The target is the transcriptional regulator HTH-type FeoC domain-containing protein from the PVC group.

Target sequence: MFSGIVKLLSERGALSVQEIALALGINSSALRPMLGMLEQKGKVLKVEIPCKKACTGGCTESDSMTFYKVRP

Starting nanobody (VHH), numbered sequentially along the chain: QVQLQESGGGLVQAGGSLRLSCAASGSTSNVKRTGWYRQAPGKEREFVAAIFNLGITKYRDSVKGRFTISRDNAKNTVYLQMNSLKPEDTAVYYCAAIDIEDPRVYRYWGQGTQVTVSS

Co-folded model of the target and the binder:
């Protein structure tokens, strides 16, 4: 599964959490810890888009505003 | 280096329909999400709908079932089909594209198109 995430991101470029979950056929709750470990190991980079620049008040679209890409 | 041009706004009676278009040009290969926001006078800009590279869509709850976002990749154009329009949908609608490779901006915005729904 970890190598599948890295392969997907290498082939498709950066993707949101929901897109990775869809492409791999797993739910986001299972995916998030895996992405966290890949980030800690330096395999992927997390890109968070500030909610306040894009939306009102709170961050109701936080999953849609977080992307991962392969660390260059 | 992404330019966005909205079109399709106008005046429509309640219950009517409009289709907004957002044509993108420039360096679009790194755009990962394109969406629509709206702002009514005296209110904060709010999220309406978005479409991602792999085709996932997201909607504000108040527009689900009435609005549909879609994309024509050949034309680099994203559409917002707005059906069953209500006076509370009146706003300036803005197209926005997220480019995660430009951390200084993150988002490119269009100029906006006015949508007015009369009762």
């Amino acid at each position: 599964m970890f190598s599948g995430i890295v392969k997907l991101l290498s082939e498709r470029g950066a993707l949101s959490v929901q897109e990775i979950a869809l492409a791999l056929g797993i739910n986001s709750s299972a995916l998030r810890p895996m992405l966290g470990m890949l980030e800690q190991k330096g395999k992927v980079l997390k890109v968070e888009i500030p909610c306040k620049k894009a939306c009102t008040g709170g961050c109701t679209e936080s999953d849609s505003m977080t992307f991962y890409k392969v660390r260059p | 280096q992404v330019q966005l041009q909205e079109s399709g706004g106008g005046l429509v009676q309640a219950g009517g329909s409009l289709r907004l278009s957002c044509a993108a040009s420039g360096s679009t290969s790194n755009v990962k999400r394109t969406g629509w926001y709206r702002q009514a006078p005296g209110k904060e800009r709010e999220f309406v709908a978005a479409i991602f590279n792999l085709g996932i869509t997201k909607y504000r709850d108040s527009v689900k079932g009435r609005f549909t976002i879609s994309r024509d990749n050949a034309k680099n154009t994203v559409y917002l089909q707005m059906n069953s329009l209500k006076p509370e949908d009146t706003a300036v609608y803005y197209c926005a594209a997220i480019d995660i490779e430009d951390p200084r901006v993150y988002r490119y915005w269009g100029q906006g198109t006015q949508v007015t729904v009369s009762s």

Every structure and effect on binding described here is computed, not measured.

The first variant, Y106->V, replaces a CDR3 tyrosine that lies against target V47, I49 and P50. Predicted affinity falls steeply from that of the starting design, which serves as the reference until a variant improves on it. The variant cannot be placed reliably on the target. Valine is probably too short to cover the nonpolar patch under the ring.

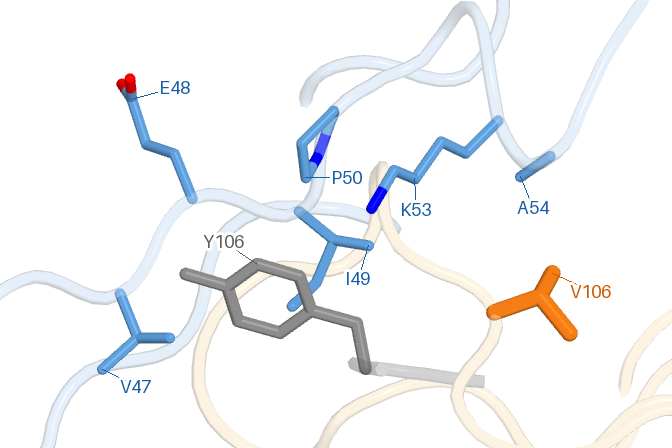
Y106->V laid onto the reference pose, with the old side chain in gray, the new one in orange and target V47, E48, I49, P50, K53 and A54 in blue. Dashes in these pictures mark polar contacts in a single prediction; the discussion ignores those that don't recur across predictions.

L54->Y/E101->R alters two loops. In CDR2, L54 contacts target L15 and E19 and hydrogen-bonds to E19 through its backbone, while E101 in CDR3 forms a salt bridge with target K69. Predicted affinity falls, and no dependable binding mode emerges. Arginine may repel the target lysine and tyrosine may fit poorly, but the two effects cannot be separated here.

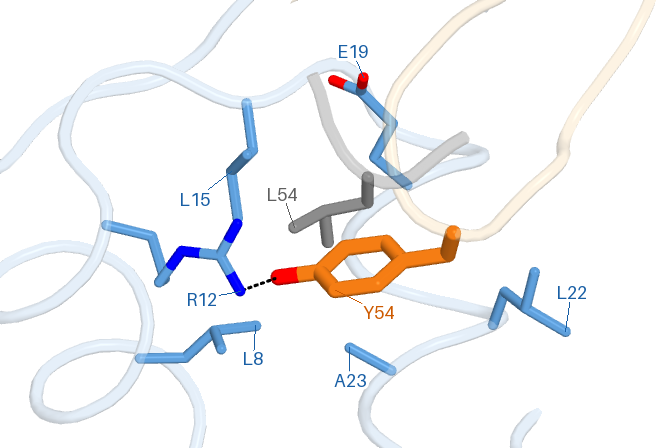
L54->Y beside target L8, R12, L15, E19, L22 and A23.

Y106->W puts a larger ring in place of the tyrosine on target V47, I49 and P50. The result is a large fall in predicted affinity, with an uncertain pose. Since valine also fares badly, the site seems to need something close to tyrosine's size and shape.

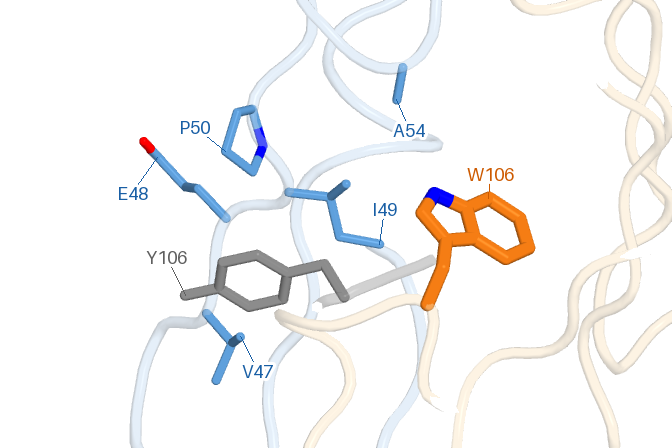
Y106->W with target V47, E48, I49, P50 and A54.

K58->N changes a CDR2 lysine that only grazes target Q18 and S64. Predicted affinity holds about level, and the substitution is not kept. The asparagine hydrogen-bonds to target Q18 and rests against E61. Such polar contacts may do little more than replace those with water.

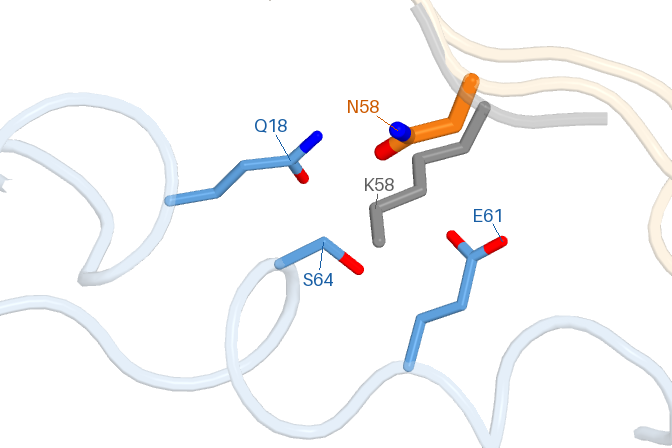
K58->N near target Q18, E61 and S64.

In CDR1, R33->M replaces an arginine that forms a salt bridge with target E61. There is little change in predicted affinity, so the reference stands. Methionine just brushes target M65 and F67. Binder F47 gains contact with target C55 and binder K58 bonds to target Q18, while binder R45 loses its backbone bond to target T56 and binder I98 leaves target M65. The salt bridge appears dispensable, or else these shifts offset its loss.

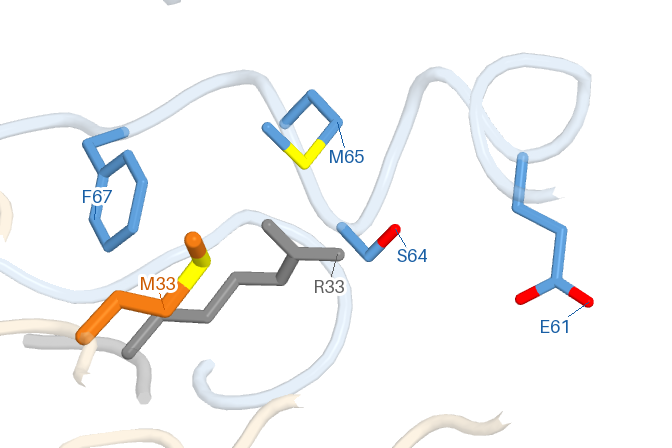
R33->M with target E61, S64, M65 and F67.

L54->K/R107->M replaces the leucine on target L15 and E19 together with a CDR3 arginine that hydrogen-bonds to the backbone of target P50. Predicted affinity falls sharply, and the modelled complex is unreliable. A charge in leucine's partly nonpolar site is a plausible cause, though neither substitution is tested alone.

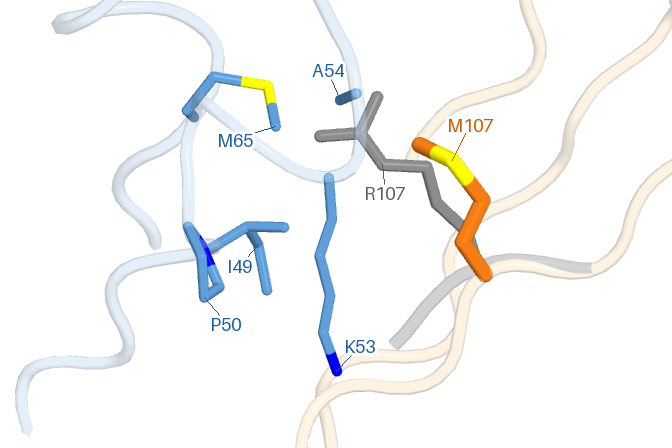
R107->M laid onto the reference pose, with target I49, P50, K53, A54 and M65.

R107->F exchanges the same arginine, with its bond to target P50, for an aromatic residue. Predicted affinity rises, and this variant becomes the reference. Binder F107 and W109 both settle against target A54, and binder V105 meets target I49 as binder Y106 loses contact with target I49 and P50. The salt bridge to target K69 passes from binder E101 to D102. An uncharged side chain may suit this surface better, although the gain could also come from the wider rearrangement of CDR3.

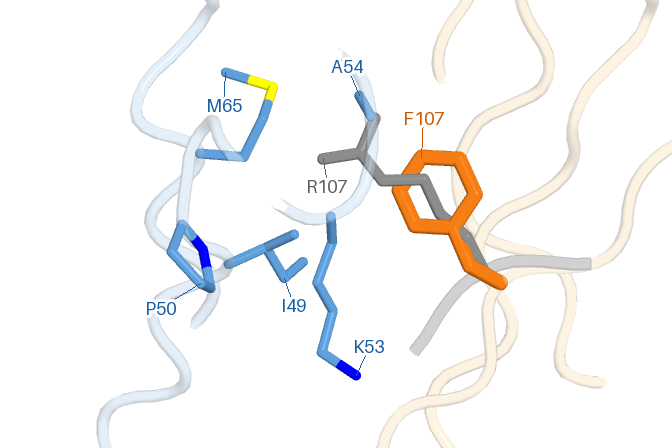
R107->F among target I49, P50, K53, A54 and M65.

R33->G/D102->G removes two side chains. In this reference R33 lies against target M65 and F67, and D102 in CDR3 pairs with target K69. Predicted affinity falls a long way, and no trustworthy pose is found. Lost contacts or the extra loop flexibility of glycine could be responsible, and the share of each substitution is unknown.

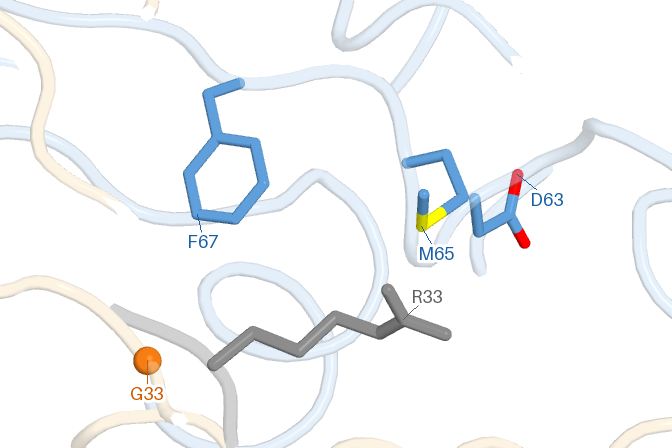
R33->G near target D63, M65 and F67.

K32->V shortens a CDR1 residue that leans on target F67. Predicted affinity rises, and V32 is carried forward with F107. Valine touches both A14 and F67 of the target, and the pose shifts. Binder K58 gains a hydrogen bond to target Q18, while binder Y37 and I100 part from target A54 and A14, respectively, and binder D102 loses its salt bridge. A compact nonpolar side chain probably matches the alanine and phenylalanine better than a long charged one.

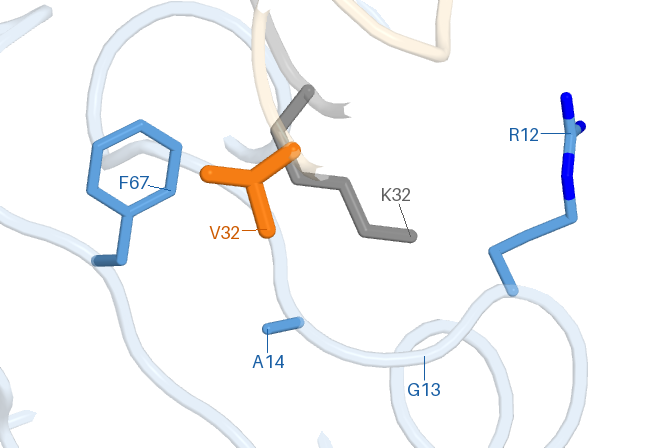
K32->V with target R12, G13, A14 and F67.

L54->Y now comes alone, replacing a leucine that contacts target R12, L15 and E19 and makes a backbone hydrogen bond to E19. This time predicted affinity falls. Tyrosine still reaches target R12 and L15 but loses both interactions with E19, which suggests that the larger ring pushes the loop off the glutamate.

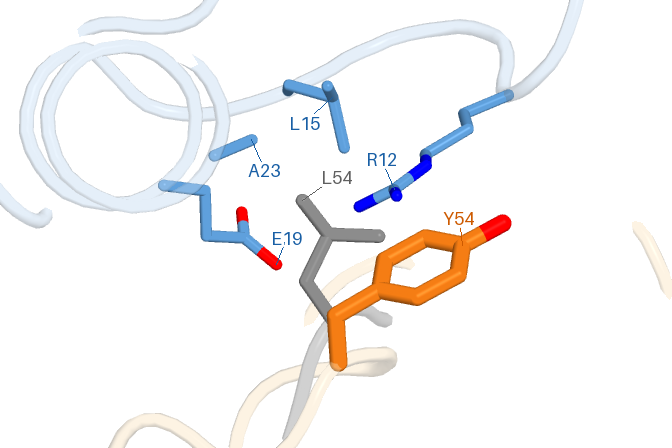
L54->Y beside target R12, L15, E19 and A23.

V32->W places tryptophan where valine meets target A14 and F67. A steep fall in predicted affinity follows, and the binder's placement becomes uncertain. The indole is probably too large for the space that valine fills.

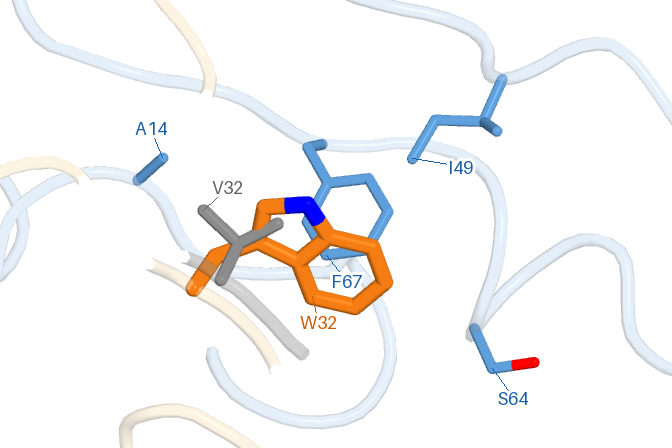
V32->W with target A14, I49, S64 and F67.

F107->L swaps a ring that, in the current reference, only skims target I49. Predicted affinity is essentially unchanged, and phenylalanine stays. Leucine makes faint contact with target K53 and A54, so an aromatic ring does not seem necessary here.

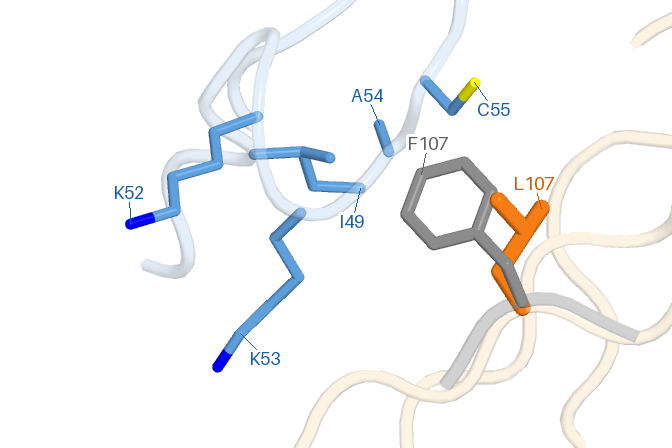
F107->L near target I49, K52, K53, A54 and C55.

N53->R lengthens a CDR2 residue whose contact is a backbone hydrogen bond to target E19. Predicted affinity rises, and R53 joins V32 and F107 in the reference. Arginine keeps that bond, lies along target L15 and hydrogen-bonds to the backbone of target R12 and A14. Its reach likely explains the gain, with the aliphatic stem covering the leucine and the guanidinium donating to backbone carbonyls.

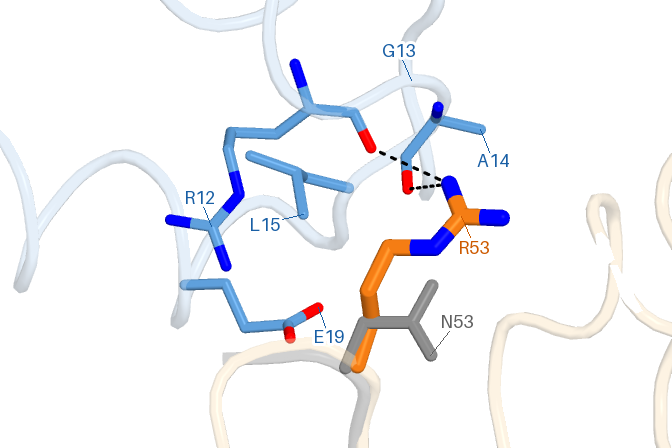
N53->R with target R12, G13, A14, L15 and E19.

L54->F puts a ring without a hydroxyl in place of the leucine on target R12, L15 and E19. Predicted affinity falls heavily. Phenylalanine retains all these contacts, including the backbone bond, and adds target A23, so the contacts do not explain the result. Taken with the tyrosine variant, it suggests that this site prefers leucine's branched shape to a flat ring.

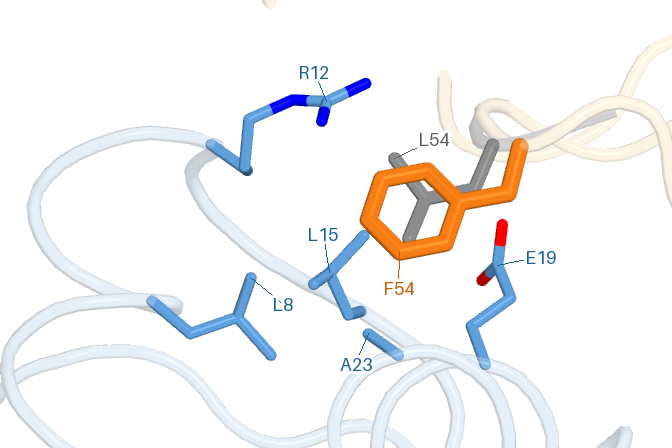
L54->F among target L8, R12, L15, E19 and A23.

K58->T replaces the CDR2 lysine, which now hydrogen-bonds to target Q18. Predicted affinity stays much the same, and lysine is retained. Threonine makes no lasting contact with the target, implying that the bond contributes little.

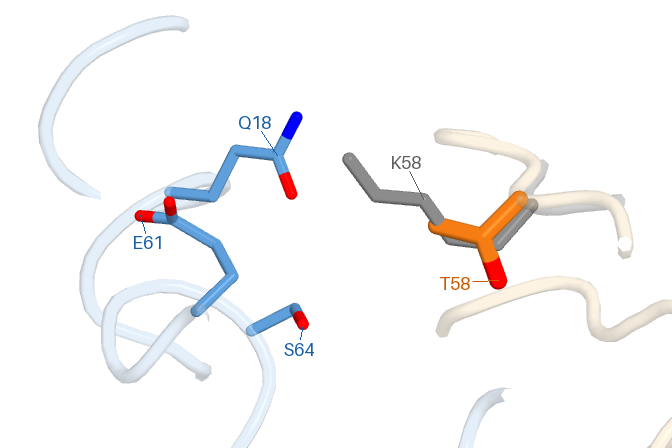
K58->T near target Q18, E61 and S64.

D102->G/F107->Y changes two CDR3 residues. In this reference D102 is only in glancing contact with target L45 and K69, while F107 rests on target I49, K53 and A54. Predicted affinity rises, and both substitutions enter the reference. The new contacts are light: G102 with target L45, V47 and K69, and Y107 with target I49 and P50. Elsewhere, binder F47 meets target G57 and binder K58 forms a salt bridge with target E61. The binder may be seating itself better overall, but neither substitution can be credited alone.

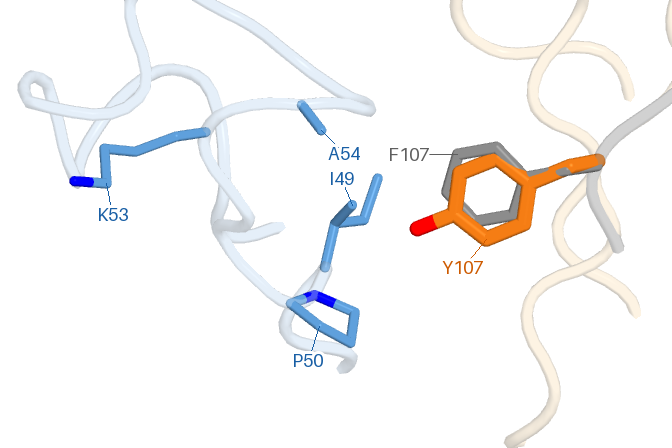
F107->Y with target I49, P50, K53 and A54.

Y107->V puts a small branched residue where tyrosine brushes target I49 and P50. Predicted affinity hardly moves, and the reference keeps tyrosine. Valine sits against target K53, binder Y37 hydrogen-bonds to the backbone of target A54, and binder V105 bonds through its backbone to target K53. As with leucine, the position appears tolerant of different uncharged shapes.

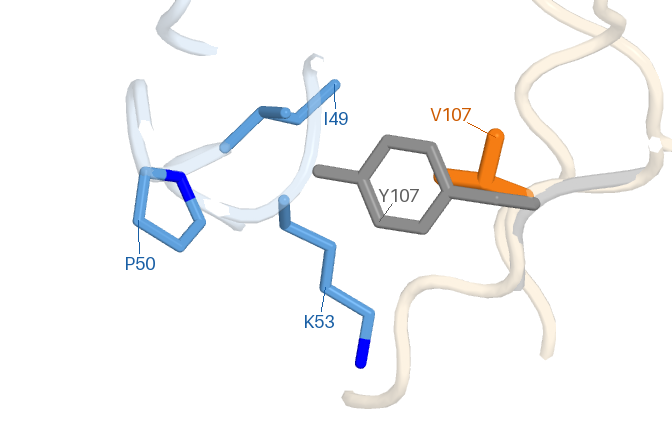
Y107->V beside target I49, P50 and K53.

The best design overall carries K32->V/N53->R/D102->G/R107->Y relative to the start. Its predicted affinity is far higher than the starting design's, and its interface is modelled with confidence.

Final sequence: QVQLQESGGGLVQAGGSLRLSCAASGSTSNVVRTGWYRQAPGKEREFVAAIFRLGITKYRDSVKGRFTISRDNAKNTVYLQMNSLKPEDTAVYYCAAIDIEGPRVYYYWGQGTQVTVSS

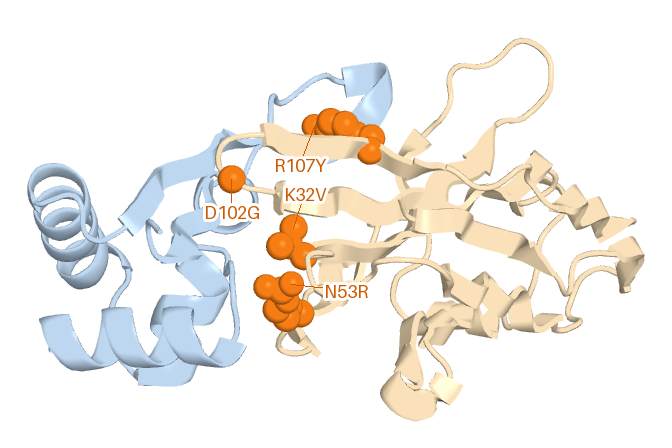
The whole final complex, with the target in pale blue, the binder in pale orange and the side chains that differ from the start as orange spheres.

The predictions favor a binder that holds the target's L15 and E19 region with CDR2. Arginine suits binder position 53, where it reaches the backbone of target R12 and A14, and leucine suits position 54, with both residues bonding to target E19 through their own backbones. Binder F52 and I56 flank them, the first on target E19, S64 and F67 and the second on target Q18, E19 and L22, though neither is varied here. In CDR1, a small nonpolar residue such as valine is favored at position 32, against target A14 and F67.

CDR3 covers the target's hydrophobic strand residues L45, V47, I49 and F67 with I98, I100, P103 and V105, whose roles rest on modelled contacts alone. Tyrosine is strongly preferred to valine or tryptophan at binder position 106 in the starting design, although it is not among the main final contacts. At position 107, phenylalanine does better than arginine, and leucine, tyrosine and valine also serve. Glycine at 102 is favored together with Y107, but is untested alone. Position 58 accepts lysine, asparagine or threonine with little predicted difference.

The predictions argue against aromatic rings at binder position 54, tryptophan at 32, and valine or tryptophan at 106. They also disfavor the pairs L54->K/R107->M, L54->Y/E101->R and R33->G/D102->G. At the sensitive positions, they favor a side chain of fitting size and shape over one that simply touches more of the target.